Interface mutations in a minibinder designed against a bacterial GNAT family protein

The target was a bacterial protein of the GNAT family, whose members typically transfer acyl groups from coenzyme A to their substrates.

The target sequence, which may represent a single domain, was: MYVNPALPAGLTIRTASPADFNALHAARDEVAREKLYLSMFQAPPLEQAIRFFQNSLDKNHPLKLLVRDNQEVLGWCEISGVHGDMRAHIGMLGTGLVAPMRDQGLGGALMQAAIDAAWARGFTRIQLSVRMDNLRAIRLYERLGFEREGVQRKGGLVDGVYHDLLTMALLREPLPAP

The starting design, a helical minibinder of 75 residues, was: SLAEEALDILENSPPEDALQRLDQLIADRIKAGEADDEDDQEVIYYVYLYYYEGGYSGDDAVEELKEILRDIIDK

Structure prediction before any mutation:
């Protein structure tokens, strides 16, 4: 059973609003440029990212932020719907924390908030992919109840080095028929 | 339409060039005020999702994005 740790003073987890989008974009760009955690090595252009974030809010997709003093964006977890009528129940999870916020138990709290919102808005399957060498993230996902589903061998290539990607999913029980 | 231009880029670009060309197309359309209808929002959403959130992973991801664009065009 995952137990959500109390947040340090000054930190909150809340849903993004448009006022957050510039800071969110900057945080995602910072993490992407590390080339350790995200599929892309930089964020898209700002205006395109803002459109995506707004589209996510308009679709009622979870977009949770870890913020300091209700202003500084230090992490995110989003769960975005995928294409296809047969796949309408699926959310794709992306998450990250800026470097100073890592290894303090904050990722689990942030992800749990997004997962709860995903269930509430009607997703019943949440899926993600993660580099196989990211053992800390994999252990966190397993503590949250994610299960391994498959390995995409050579699924990533970073600076000439291949990485395997692990696909994981978290499932919710079907709701009772009315 | 934005979907038609995006599909053309995916069909006619080397894989290593496609994302940069898509980003430039979308940026130009936004700057011109020509990316605001519902179909344009869907194009922007799925290009971002498949390239930046889910990551591309070779031909299968690109082929799925092409199919999405065809669905948008055929509405």
């Amino acid at each position: 059973m995952y137990v959500n740790p109390a947040l340090p003073a000054g930190l909150t987890i809340r849903t993004a609003s448009p006022a957050d989008f510039n800071a969110l974009h900057a945080a995602r760009d910072e993490v992407a440029r590390e080339k350790l955690y995200l599929s892309m090595f930089q964020a898209p252009p700002l205006e395109q990212a803002i459109r995506f974030f707004q589209n996510s809010l308009d679709k009622n997709h979870p977009l949770k932020l870890l913020v300091r003093d209700n202003q500084e964006v230090l992490g995110w977890c989003e769960i975005s719907g995928v294409h296809g009528d047969m796949r309408a129940h699926i959310g794709m999870l992306g998450t990250g924390l800026v470097a100073p916020m890592r290894d303090q138990g904050l990722g689990g709290a942030l992800m749990q908030a997004a997962i709860d919102a995903a269930w509430a808005r009607g997703f019943t399957r949440i899926q993600l992919s993660v580099r196989m060498d990211n053992l800390r993230a994999i252990r966190l996902y397993e503590r949250l109840g994610f299960e391994r589903e498959g390995v995409q061998r050579k699924g990533g290539l970073v600076d000439g080095v291949y990485h395997d990607l692990l696909t994981m999913a978290l499932l919710r029980e079907p709701l009772p028929a009315p | 339409s934005l979907a038609e231009e995006a599909l053309d880029i995916l069909e006619n670009s080397p894989p290593e060039d496609a994302l940069q060309r898509l980003d430039q197309l979308i940026a130009d359309r936004i700057k011109a005020g020509e990316a605001d209808d519902e179909d344009d929002q869907e194009v922007i959403y799925y290009v971002y999702l498949y390239y930046y959130e889910g990551g591309y992973s070779g031909d299968d991801a690109v082929e799925e994005l092409k199919e999405i664009l065809r669905d948008i065009i055929d509405k």

The site on the target centred on a helix bearing Glu47, Gln48, Arg51, Phe52, Asn55 and Lys59. It also took in the preceding loop, from Ser39 to Pro45, and a strand and loop running from Glu78 to Arg87. In the starting design, binder helix 2 lay near the beginning of that target helix, helix 3 crossed target Phe52, and helix 4 reached target His83 and Arg87. Nothing was measured in the laboratory, and every structure and outcome was a computational prediction. Each trial mutated the best design so far and was judged against it.

Trial 1. Under the mutations Ala27 to Leu, Ile44 to Ala and Gly55 to Lys, the predicted interface became weaker. On binder helix 2, Leu27 reached target Pro45 and Gln48, whereas alanine had made no lasting contact. In the loop after helix 3, Gly55 had only grazed target Ser39, while Lys55 formed a salt bridge with target Glu78 and lay against Met92. On helix 3, however, Ala44 gave up most of the isoleucine's packing against target Arg51. That loss may have outweighed the new contacts, but the effects of the mutations could not be separated, and none was kept.

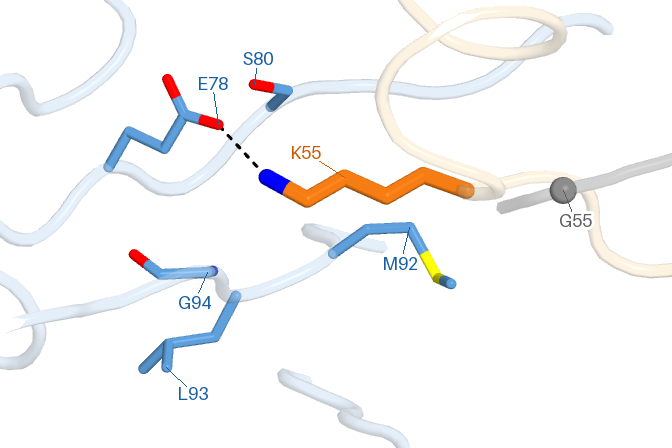
Gly55 to Lys near target Glu78 and Met92, with the old binder laid onto the new pose, the old side chain in gray, the new one in orange and target residues in blue. In every panel, a dashed line is a polar contact in that particular model; the text counts only contacts that most of the models share.

Trial 2. In the variant combining Tyr46 to Trp, Tyr48 to Phe and Tyr52 to Leu, predicted recognition of the target was far poorer. All three positions lay on binder helix 3. Tyr46 had rested against target His83, and Tyr52 against target Met40, Ala43 and Pro44. Tyr48 had hydrogen bonded to target Arg28 while sitting among Pro44, Ala49 and Phe52. The variant could not be placed reliably on the target, so there were no new contacts to interpret and no single mutation to blame. The starting design was retained.

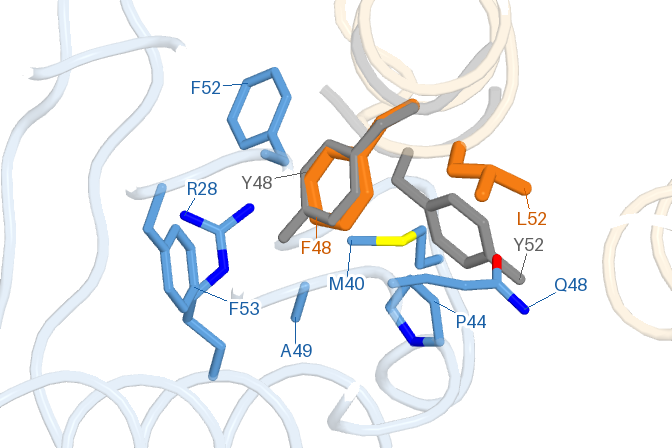
Tyr48 to Phe and Tyr52 to Leu, shown with target Arg28, Met40, Pro44 and Phe52.

Trial 3. Where Tyr45 was changed to Phe, the binder's predicted affinity slipped. The ring on helix 3 still lay against target Phe52, Lys59 and His61, but the hydrogen bonds to target His61 and the backbone of Gly81 disappeared. Because phenylalanine differs from tyrosine only in lacking the hydroxyl, the comparison suggested that this polar anchor added something beyond the packing of the ring. Tyr45 was kept.

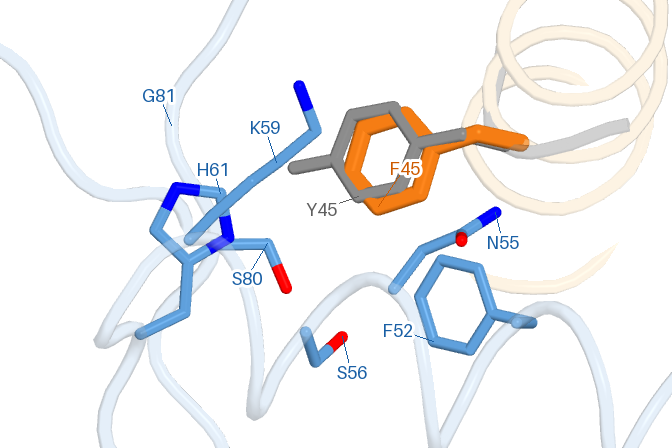
Tyr45 to Phe among target Phe52, Lys59, His61 and Gly81.

Trial 4. The computed outcome of Ile30 to Phe was a loss of binding. On binder helix 2, isoleucine had packed against target Glu47 and Arg51, and phenylalanine added Gln48 to these. On helix 3, however, the backbone of binder Gln41 lost its hydrogen bond to target Asn55, and binder Tyr45 lost its packing against target Lys59 and its bond to His61. The larger ring may have shifted the way the binder sat, gaining contact locally at a cost elsewhere. It was not adopted.

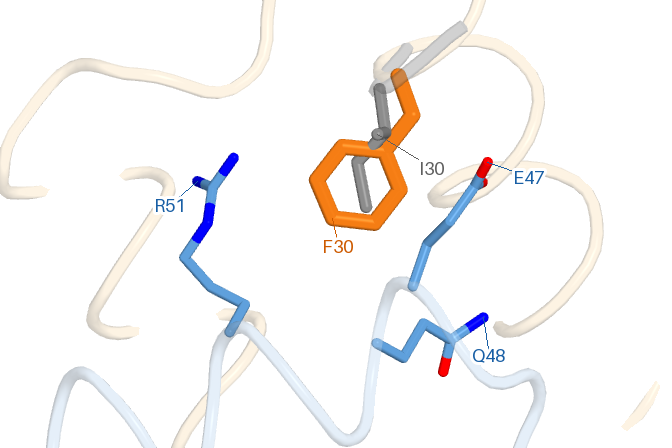
Ile30 to Phe beside target Glu47, Gln48 and Arg51.

Trial 5. Following Asp23 to Ser, Ser57 to Asn and Asp71 to Glu, the binder was predicted to hold the target more tightly. Ser23 on helix 2 touched target Pro45 as aspartate had, Asn57 in the loop gave up serine's hydrogen bond to target Gln152, and Glu71 on helix 4 kept the hydrogen bond to target His83 but not the packing. These contacts did not explain the gain. Elsewhere, binder Ala27 met target Pro45 and binder Lys31 formed a salt bridge with target Glu47, so helix 2 may have settled more favorably. No mutation could be credited alone, and all three passed into the best design so far.

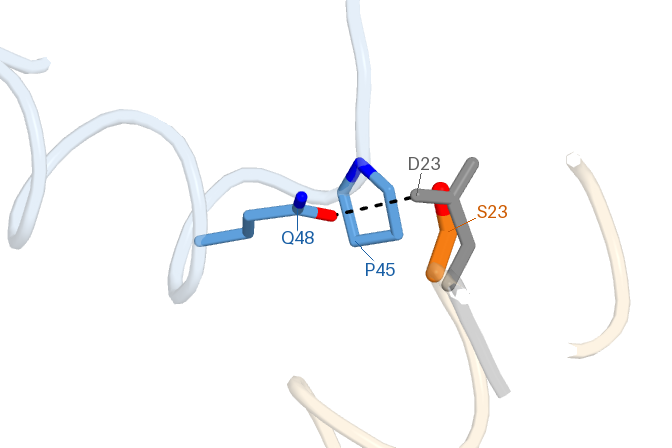
Asp23 to Ser next to target Pro45 and Gln48.

Trial 6. When the binder was given Ile44 to Phe, it was expected to bind far worse. This helix 3 position packed against target Arg51 before and after, while binder Tyr45 gained contact with target Gly81 and binder Tyr48 with target Gln48. The contacts therefore did not account for so large a decline. One possibility was that a rigid ring fitted poorly in a space suited to a branched aliphatic side chain. Ile44 stayed.

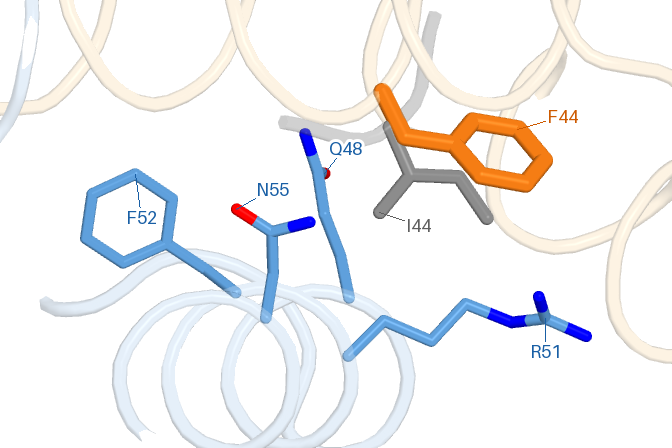
Ile44 to Phe with target Gln48, Arg51, Phe52 and Asn55.

Trial 7. Under Ala27 to Ser, the modelled interface became stronger. Alanine on binder helix 2 had touched target Pro45, whereas serine lay against target Glu47 and hydrogen bonded to it and to Gln48. Binder Glu53 also gained contact with target Met40. A hydroxyl can both donate and accept hydrogen bonds while adding little bulk, which probably suited this polar end of the target helix. Ser27 was carried forward.

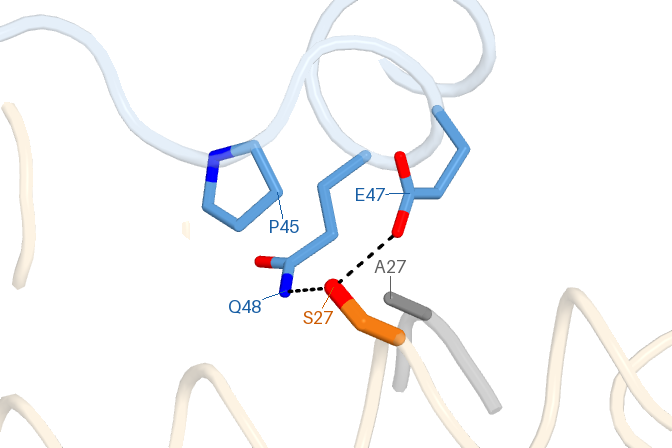
Ala27 to Ser near target Pro45, Glu47 and Gln48.

Trial 8. In the Ile68 to Phe variant, recognition of the target was predicted to be poorer. Either side chain on binder helix 4 rested against target His83, so the ring found no new partner. More distant changes were mixed: binder Glu42 gained a salt bridge with target Lys59, for example, but binder Tyr52 lost its hydrogen bond to target Gln48 and binder Leu49 its contact with target Ser80. The extra bulk may have nudged the binder, although the contacts gave no clear cause. Ile68 was retained.

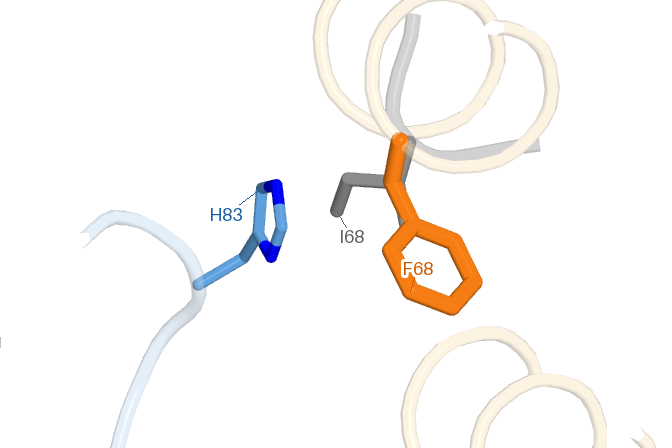
Ile68 to Phe beside target His83.

Trial 9. Where Tyr52 was changed to Asp, computed affinity fell sharply. Tyrosine on binder helix 3 had covered target Pro44 and Gln48 and hydrogen bonded to the latter. Aspartate kept only the backbone hydrogen bond to target Ser39, and although it formed a salt bridge with target Arg28, it also brought its negative charge close to target Glu78. Lost aromatic packing and charge repulsion plausibly cost more than the salt bridge returned. The mutation was discarded.

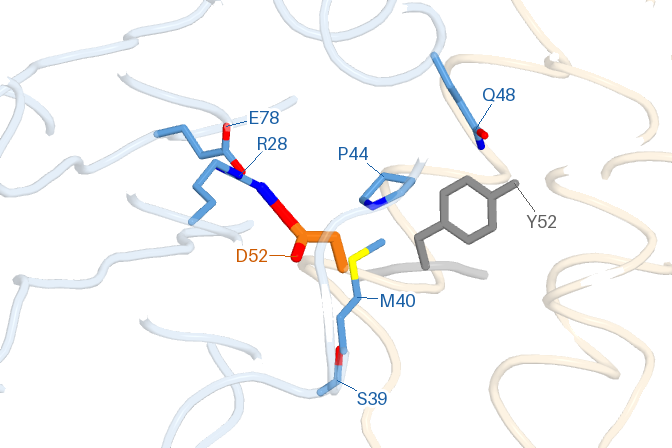
Tyr52 to Asp among target Arg28, Ser39, Pro44, Gln48 and Glu78.

Trial 10. The predicted outcome of Gly55 to Phe was a gain in binding. Glycine in the binder loop had offered a backbone hydrogen bond to target Ser39. Phenylalanine instead lay across the target strands at Glu78, Met92, Leu93 and Gly94, and its broad ring probably buried surface that glycine had left uncovered. Binder Ser23 also exchanged its contact with target Pro45 for a hydrogen bond to Gln48, and binder Glu42 paired with target Lys59. Lysine had reached part of the same strand surface in trial 1, but its accompanying mutations prevented a fair comparison. Phe55 joined the best design so far.

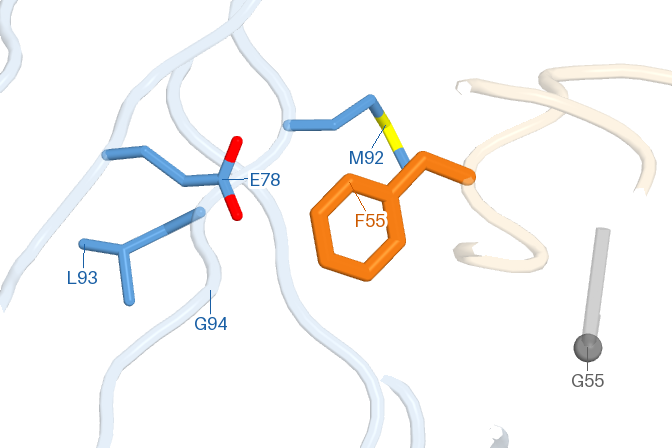
Gly55 to Phe with target Glu78, Met92, Leu93 and Gly94, the old binder laid onto the new pose.

Trial 11. Following Leu49 to Phe, the binder was predicted to bind less tightly. Leucine on helix 3 had packed against target Phe52, whereas the ring lay against target Ser80, Val82 and Met92. Hydrogen bonds were lost between binder Tyr45 and target His61, and between binder Tyr50 and the backbone of target His83. As in trial 4, a larger side chain seemed to find new partners at its neighbours' expense. Leu49 was kept.

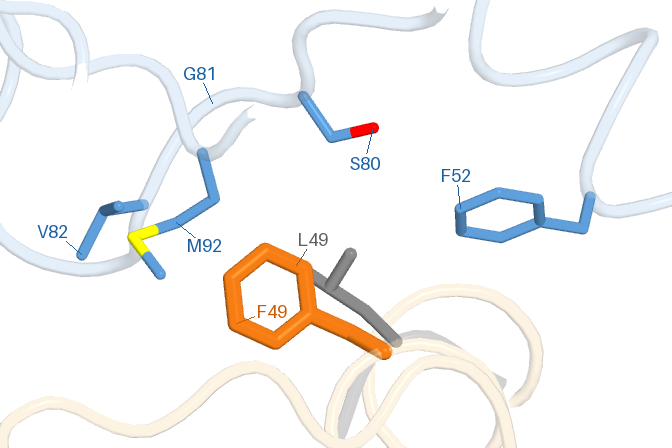
Leu49 to Phe near target Phe52, Ser80, Val82 and Met92.

Trial 12. Given Ile30 to Val, the binder was expected to bind worse. Valine, one methylene smaller, still touched target Glu47 and Arg51 but no longer reached Gln48. Binder Ser23 and Ser27 also lost their hydrogen bonds to target Gln48 and came against target Pro45. Together with trial 4, this suggested that isoleucine was about the size needed to seat helix 2, and it remained in place.

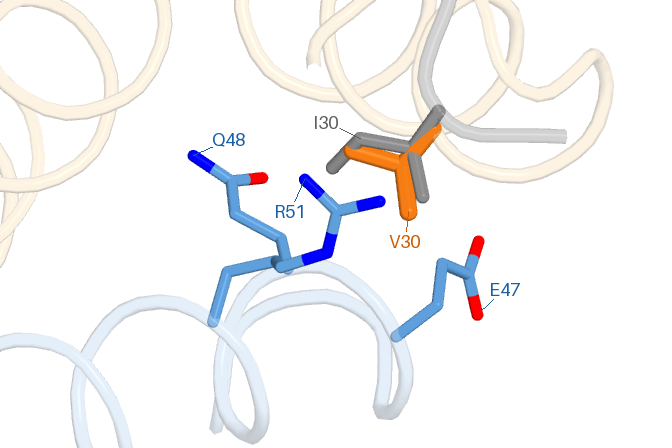
Ile30 to Val beside target Glu47, Gln48 and Arg51.

Trial 13. Under Leu49 to Asn, the predicted interface became far weaker. Asparagine still touched target Phe52, but an amide is costly to remove from water unless it finds hydrogen bonding partners, and this one found none on the target. Binder Tyr48 gained a hydrogen bond to target Arg28, while binder Tyr50 and Tyr52 lost theirs to target His83 and Gln48, respectively. Read alongside trial 11, the result implied a need for both hydrophobicity and moderate size. Leucine was again retained.

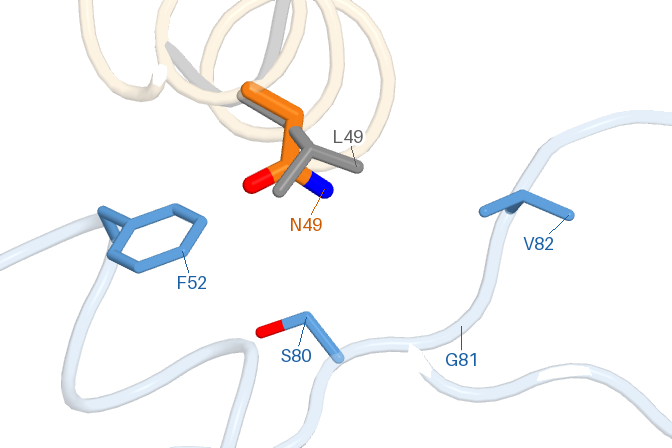
Leu49 to Asn with target Phe52, Ser80, Gly81 and Val82.

Trial 14. In the variant carrying Gln41 to Glu, Tyr45 to Gln and Tyr46 to Met, all on helix 3, modelled recognition was far poorer. Glu41 traded a backbone hydrogen bond to target Asn55 for a salt bridge with target Arg51, while binder Asp36 lost its own bridge to that arginine. Gln45 touched target Phe52 and bonded to Asn55, but lacked the tyrosine's contacts with Lys59, His61 and Gly81. Met46 kept target His83 and lost Val82. Trial 3 made the removal of Tyr45 a likely contributor, although its share could not be isolated. None of the mutations was kept.

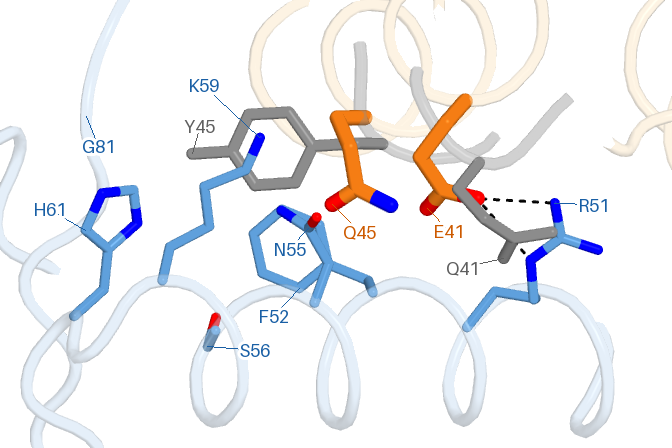
Tyr45 to Gln and Gln41 to Glu among target Arg51, Phe52, Asn55, Lys59 and His61.

Trial 15. Where Ser27 was changed back to Ala, predicted affinity slipped. Alanine preserved the packing against target Glu47 but could not make serine's hydrogen bonds to Glu47 and Gln48, and binder Ser23 also let go of target Gln48. This reversal of trial 7 supported the inference that the hydroxyl helped to hold helix 2 against the target. Ser27 was retained.

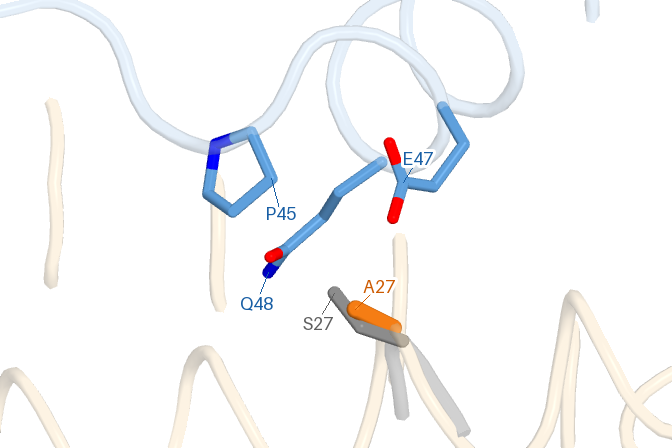
Ser27 to Ala near target Pro45, Glu47 and Gln48.

The best design overall came from trial 10 and carried Asp23 to Ser, Ala27 to Ser, Gly55 to Phe, Ser57 to Asn and Asp71 to Glu. It was predicted to bind far better than the starting design, and its interface was modelled with confidence.

Its sequence was: SLAEEALDILENSPPEDALQRLSQLISDRIKAGEADDEDDQEVIYYVYLYYYEGFYNGDDAVEELKEILREIIDK

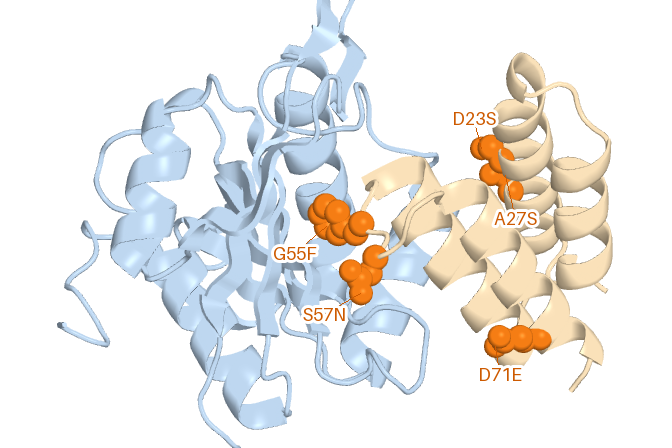
The whole final complex, with the target in pale blue, the binder in pale orange and the side chains that differ from the start as orange spheres.

The predictions favored a binder anchored by helix 3, with Tyr45, Tyr48 and Leu49 gathered around target Phe52. Position 45 did best with a ring and a hydroxyl able to reach target His61 and Gly81, position 49 with a medium aliphatic side chain, position 44 with isoleucine against target Arg51, and position 52 with tyrosine over target Pro44. On helix 2, they favored a small hydrogen bonding residue at 27 and isoleucine at 30, both facing target Glu47 and Gln48. In the loop, they favored an aromatic ring at 55 covering the target strands around Met92. They disfavored phenylalanine in place of the aliphatic residues at binder positions 30, 44, 49 and 68, a shorter side chain at 30, a polar one at 49, an acid at 52 near target Glu78, and removal of the hydroxyl at 27 or 45.